# Designing a minibinder against a DUF5071 protein

A glutamate stood out at this site, its negative charge set beside the aromatic rings of a tyrosine and a phenylalanine. It belonged to our target, a DUF5071 domain-containing protein from Hyphomicrobiales. Every structure and binding effect described here was computed, and nothing was measured.

The target sequence: MIDVKGLIPRDKHDLDAVTTIQEAGYPAIAPILDELMEWTADGNWPVAHPLARFLSTLGRPIIEPVLRVLRGDDPTFKYFCLVTIVSALPVDVLKALESDLRRLAVNPSRWDKAEGVHEEAEAALLRLRS

The starting minibinder, 76 residues long: MSERQRAIVARLRGIKELDPELYEEVFNPDGSLKPELDNEEALKELEKAFFAVLASGFSEEAREEFKRKARRVLSQ

Co-folded model of the target and the binder:
Amino acid sequence: MIDVKGLIPRDKHDLDAVTTIQEAGYPAIAPILDELMEWTADGNWPVAHPLARFLSTLGRPIIEPVLRVLRGDDPTFKYFCLVTIVSALPVDVLKALESDLRRLAVNPSRWDKAEGVHEEAEAALLRLRS
Amino acid sequence: MSERQRAIVARLRGIKELDPELYEEVFNPDGSLKPELDNEEALKELEKAFFAVLASGFSEEAREEFKRKARRVLSQ
Repeated sequence: MIDVKGLIPRDKHDLDAVTTIQEAGYPAIAPILDELMEWTADGNWPVAHPLARFLSTLGRPIIEPVLRVLRGDDPTFKYFCLVTIVSALPVDVLKALESDLRRLAVNPSRWDKAEGVHEEAEAALLRLRS
Repeated sequence: MSERQRAIVARLRGIKELDPELYEEVFNPDGSLKPELDNEEALKELEKAFFAVLASGFSEEAREEFKRKARRVLSQ
């Protein structure tokens, strides 16, 4: 029995935790998916990119965690989520995000626009049309 | 500098901790942005190039591409 709460990175440099998460895999880490998403919130954290790469491979289980970010109020997190996780999603998974991507592209808040969220949402939509 | 440029520059400042050599391609020793890079399209291109560095695990090929893009703008 794995105590998955112990797998959550302790700080932004905890790359050993990321390795252990990757080895445990899905569905073992399912109970901590939201905590793992939080550790991708700043792409300049050493844990963020390897963790985001892992999360992008999970398929449909990553949809609701991603939607919670895209529907939230943190423009920097939205930007990084789009450029690290969403950009790597297979098209069949990406389709589940289409309505939220359209909203971000067409009707961004001022802060989303300043971060470039609308442009990254457009890039994701182009993948759906290609 | 626009709000969009400020956001990109703020994200690029994180390079210092991860790869000081690439940071020095973008910022002066005093931490100010090199003035030739005060250009929204140049900043967007550099950030995308840095994401490629991160995604590759800091491969030499991706790092050299980042440097090439920065130096191309600086030489204009």

That glutamate was the target's Glu115, and the rings were its Tyr79 and Phe80. The binder faced the site with its first and third helices. A script chose substitutions in the binder, making each variant from the running best.

Variant 1. Arg4Tyr, in the first helix, was predicted to bind worse than the start. Arginine had rested against the target's Glu115 and Gly116 and formed a salt bridge with its Glu119. With tyrosine, the binder could not be placed reliably, perhaps because this acidic patch needed a positive partner. The start remained the running best.

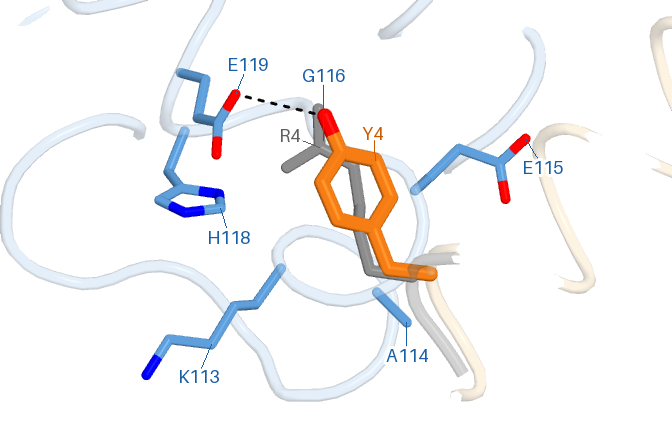
Arg4Tyr near target Glu115, Gly116 and Glu119, with the old side chain gray, the new one orange and the target's residues blue. Only one of the repeated predictions is pictured each time, with dashes for its possible hydrogen bonds; the discussion ignores those that don't recur across predictions.

Variant 2. Ala10Arg with Gly57Tyr scored above the start and became the running best. Neither original residue had touched the target consistently. Now Arg10, in the first helix, made a salt bridge with target Glu115, while Tyr57, in the loop after the third helix, leaned on target Pro50. Either addition, or both, could have brought the gain.

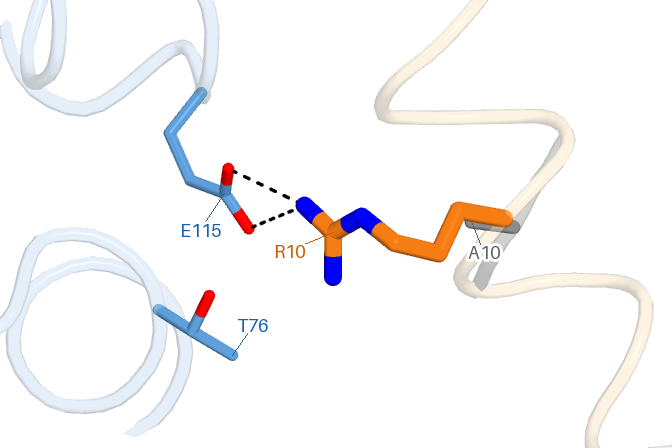
Ala10Arg beside the target's Thr76 and Glu115.

Variant 3. Arg10Ala with Leu54Gln was expected to hurt, and was dropped. Alanine gave up the salt bridge to target Glu115. In the third helix, Leu54 had lain against the target's Asn44 and His49; glutamine stayed against His49 and hydrogen-bonded both to it and to the backbone of target Gly43. Those new bonds were evidently not enough, though the cost could not be assigned to one substitution.

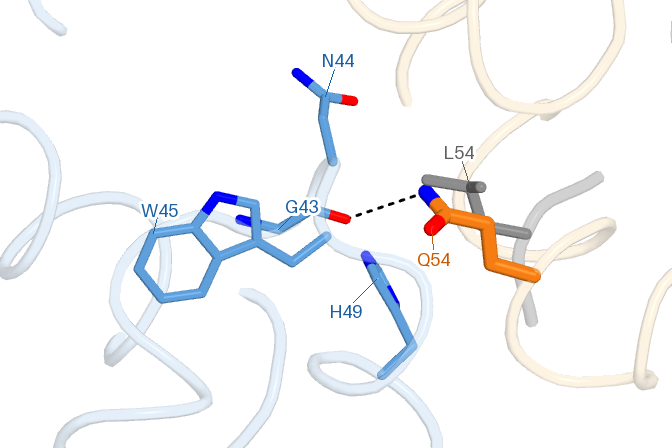
Leu54Gln among target Gly43, Asn44, Trp45 and His49.

Variant 4. Lys48Arg, in the third helix, scored about level with the running best and was not kept. The lysine had no lasting partner in that design, whereas arginine reached target Glu120. A surface salt bridge competes with water, which may be why this one brought no clear benefit.

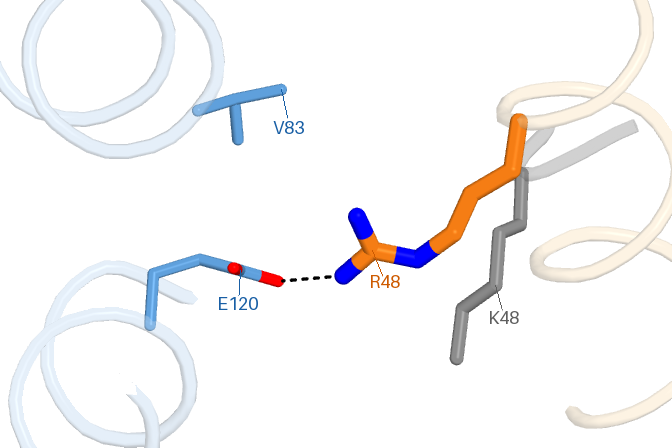
Lys48Arg with the target's Val83 and Glu120.

Variant 5. Glu17Gln with Phe50Tyr left predicted binding about the same, and neither was carried forward. At binder position 17, a salt bridge with target Lys12 dwindled to a glancing contact. At position 50, where phenylalanine had only grazed target Asn44, tyrosine settled against it and made a hydrogen bond. A loss and a gain may have cancelled, or both may have mattered little.

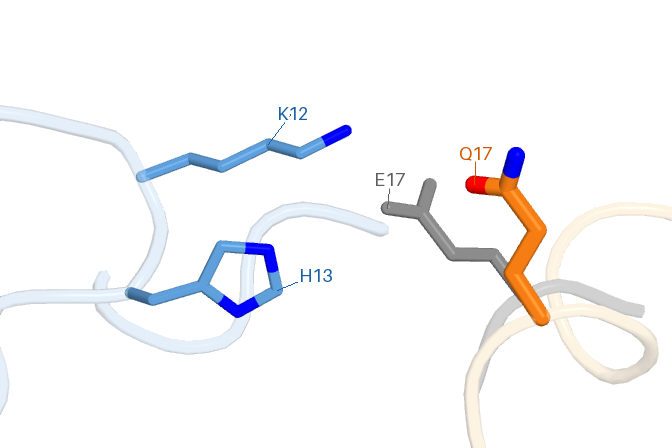
Glu17Gln next to target Lys12 and His13.

Variant 6. Tyr57Met was expected to make little difference, so tyrosine stayed. Methionine preserved the contact with target Pro50 and also reached target Leu15. In this pose, a flexible nonpolar chain apparently served about as well as a ring.

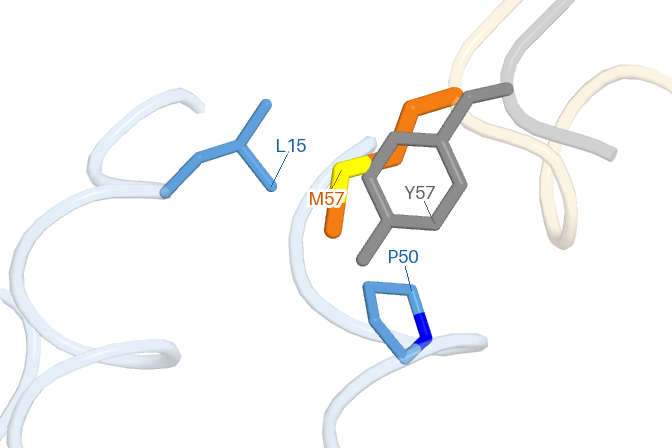
Tyr57Met alongside the target's Leu15 and Pro50.

Variant 7. Arg11Ser, in the first helix, was predicted to bind far worse and was discarded. Consider how this arginine had fitted the target. It lay across Tyr79 and Phe80, paired with the charge of Glu115 and hydrogen-bonded to that residue's backbone, while its own backbone bonded to Asn44. The serine variant had no dependable pose, plausibly because serine lacked both the reach and the charge.

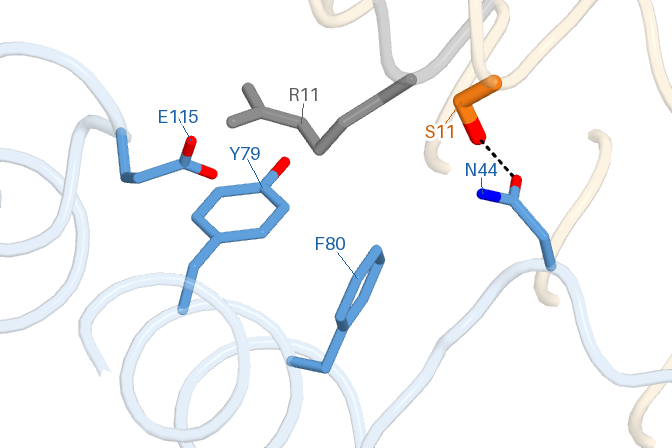
Arg11Ser facing target Asn44, Tyr79, Phe80 and Glu115.

Variant 8. Arg4Lys with Phe51Gln scored far below the running best, which stood. Lysine kept the salt bridge to target Glu119 but lost arginine's packing against Glu115 and Gly116. In the third helix, Phe51 had nestled among the target's His49, Phe80 and Val83, and glutamine held on to Val83 alone. A polar amide probably suited that largely nonpolar patch poorly, although the lysine may have shared the blame.

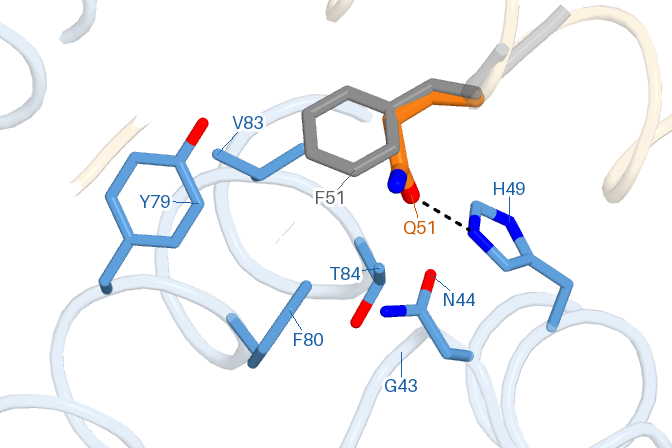
Phe51Gln with target residues including His49, Tyr79, Phe80 and Val83.

Variant 9. Arg11Ile was expected to hurt badly, and arginine stayed. Its contacts with the target's rings and Glu115 gave way to an uncertain placement of the whole binder. Nonpolar bulk alone, it seemed, could not replace a long side chain with a charged tip.

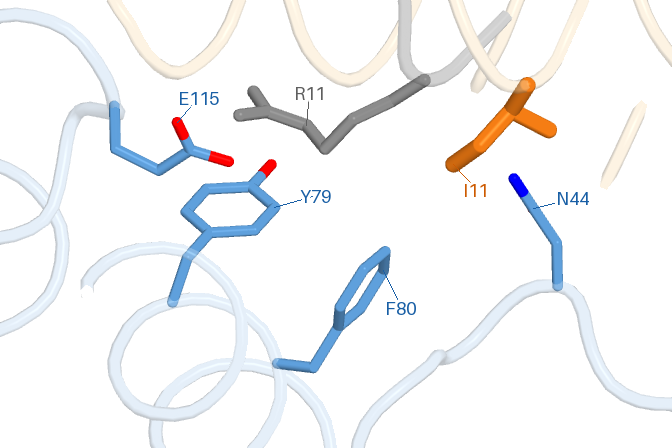
Arg11Ile, laid onto the earlier design's pose, with target Asn44, Tyr79, Phe80 and Glu115.

Variant 10. Leu18Val, in the first helix, was predicted to bind better and became the running best. Leucine had touched the target's Asn44 and Pro46, while valine touched only Pro46. Elsewhere, however, binder Phe50 came to rest on target Asn44, and binder Phe58 on target Pro46. The smaller side chain may have given those rings room to approach.

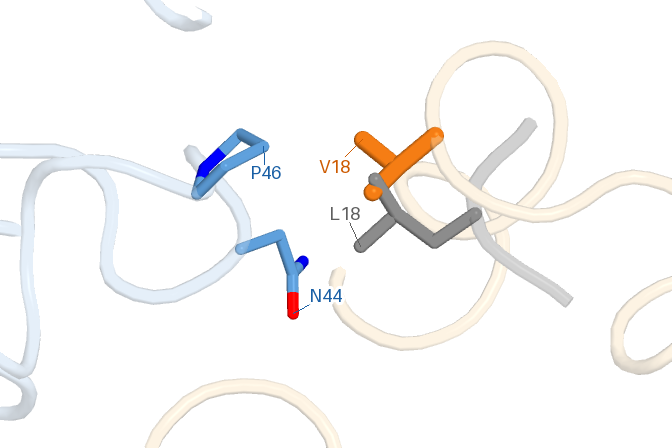
Leu18Val beside target Asn44 and Pro46.

Variant 11. Arg10Gln with Leu54Lys scored far below the running best and was set aside. Arg10 had been hydrogen-bonded to target Thr76 and paired with target Glu115, and Leu54 had sat against the target's Asn44 and His49. After the substitutions, no convincing arrangement emerged. Burying a charge in leucine's place was a plausible cause, but it was not tested alone.

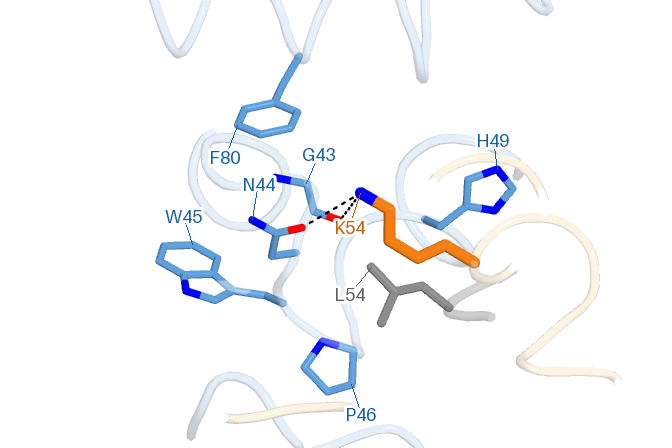
Leu54Lys amid target residues including Asn44, Pro46, His49 and Phe80.

Variant 12. With Val18Lys, the design was predicted to bind far worse, so valine remained. Valine had met the nonpolar ring of target Pro46, whereas lysine left the binder's position unresolved. Taken with the leucine result, this suggested a snug spot that preferred a small, uncharged side chain.

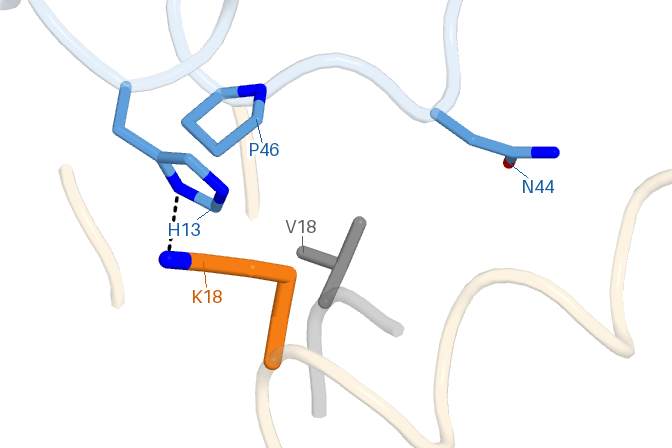
Val18Lys near the target's His13, Asn44 and Pro46.

Variant 13. Arg10Asn scored roughly even with the running best and was not adopted. The links to target Thr76 and Glu115 vanished, and binder Arg4 also slipped off target Gly116. Arg10 therefore looked dispensable. That cast suspicion on position 54 in variants 3 and 11, without settling the matter, since those had carried different residues at position 10.

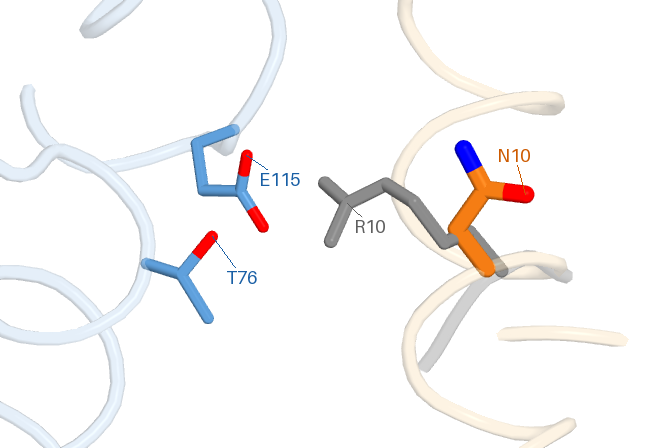
Arg10Asn with target Thr76 and Glu115.

Variant 14. Arg11Glu was expected to hurt severely and was rejected. It put a negative charge where arginine had spanned the target's Tyr79 and Phe80 to reach Glu115, and no trustworthy pose was found. Repulsion may have contributed, but serine and isoleucine had also fared very poorly, so losing arginine was the simplest explanation.

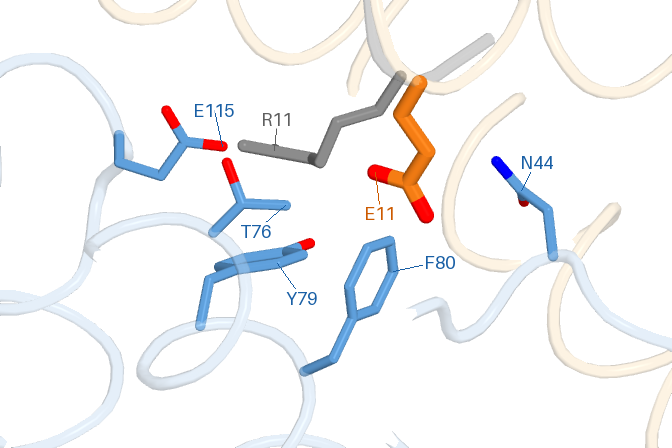
Arg11Glu, laid onto the earlier design's pose, with target Asn44, Thr76, Tyr79, Phe80 and Glu115.

Variant 15. Phe51Val scored far above the running best and replaced it. Phenylalanine had pressed on the target's His49, Phe80 and Val83; valine met Val83 and Glu120, and the pose shifted. Binder Glu3 now touched target Ala114, and binder Glu17 gained packing and a hydrogen bond with target His13. Binder Glu40 escaped the like charge of target Glu119, although the binder also gave up a salt bridge from Lys44 to that glutamate and a hydrogen bond from Glu47 to target Tyr79. The gain probably reflected this reseating, which a compact nonpolar side chain may have allowed.

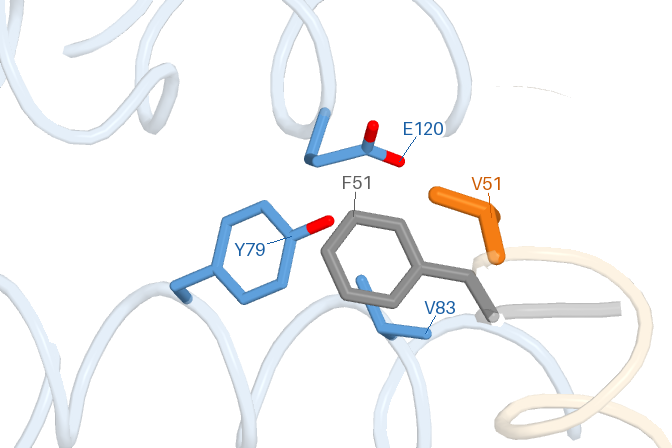
Phe51Val, with the old binder laid onto the new pose, near target Tyr79, Val83 and Glu120.

Variant 16. Glu17Val with Tyr57Trp was predicted to bind far worse and was not retained. Valine lost the salt bridge to target Lys12 and the hydrogen bond to target His13, merely brushing His13 and Pro46. In the shifted pose, binder Tyr57 had lain among the target's His49, Ala52, Arg53 and Thr84, hydrogen-bonding to Ser56 and the Thr84 backbone. Tryptophan kept His49, Arg53 and the backbone bond and reached target Ala88, but lost the Ser56 bond and the packing on Ala52 and Thr84. Both substitutions removed polar contacts, and either could have been responsible.

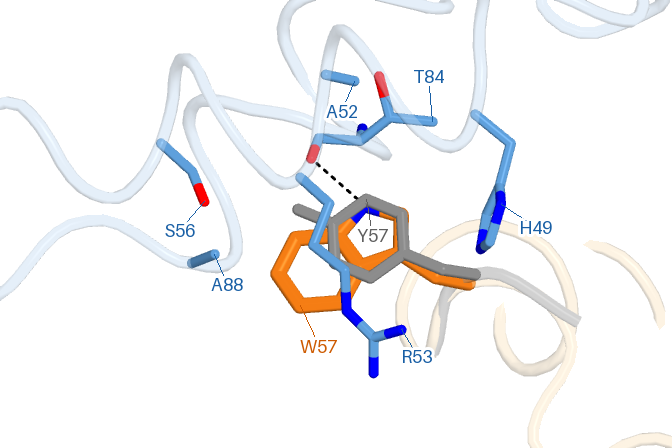
Tyr57Trp among target His49, Ala52, Arg53, Ser56, Thr84 and Ala88.

The overall best was variant 15, carrying Ala10Arg, Leu18Val, Phe51Val and Gly57Tyr. It was predicted to bind far better than the start, and its interface was modelled with confidence.

Its sequence: MSERQRAIVRRLRGIKEVDPELYEEVFNPDGSLKPELDNEEALKELEKAFVAVLASYFSEEAREEFKRKARRVLSQ

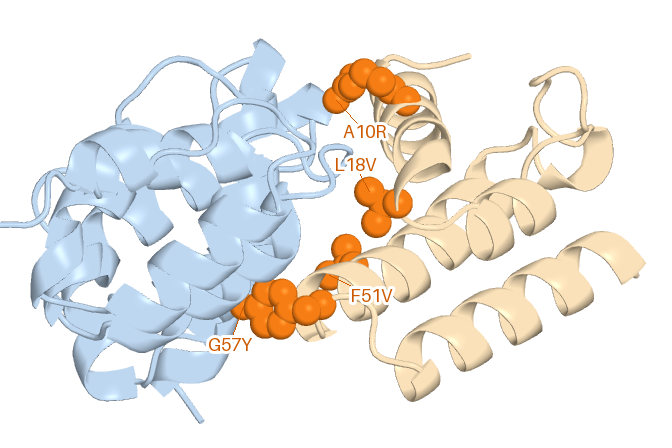
The whole final complex, with the target pale blue, the binder pale orange and the side chains that differ from the start as orange spheres.

So what did this target want from a binder? Most clearly, the predictions favored arginine at binder position 11, lying over the target's Tyr79 and Phe80 and pairing with Glu115. They also favored arginine at position 4, by target Glu119, while position 10 tolerated asparagine.

At binder positions 18 and 51, they favored compact nonpolar side chains, with valine against target Pro46 and Val83 respectively. Evidence from paired substitutions, and therefore less certain, supported leucine at 54, glutamate at 17 by the target's Lys12 and His13, and tyrosine at 57 by its Ser56 and Thr84, though methionine had matched tyrosine before the pose shifted.

The predictions argued against replacing binder Arg11, against tyrosine at 4 or lysine at 18 and, more tentatively, against polar side chains at 51 and 54. An added salt bridge did not always help, and at this site they sometimes favored a smaller side chain over a larger one that touched more of the target.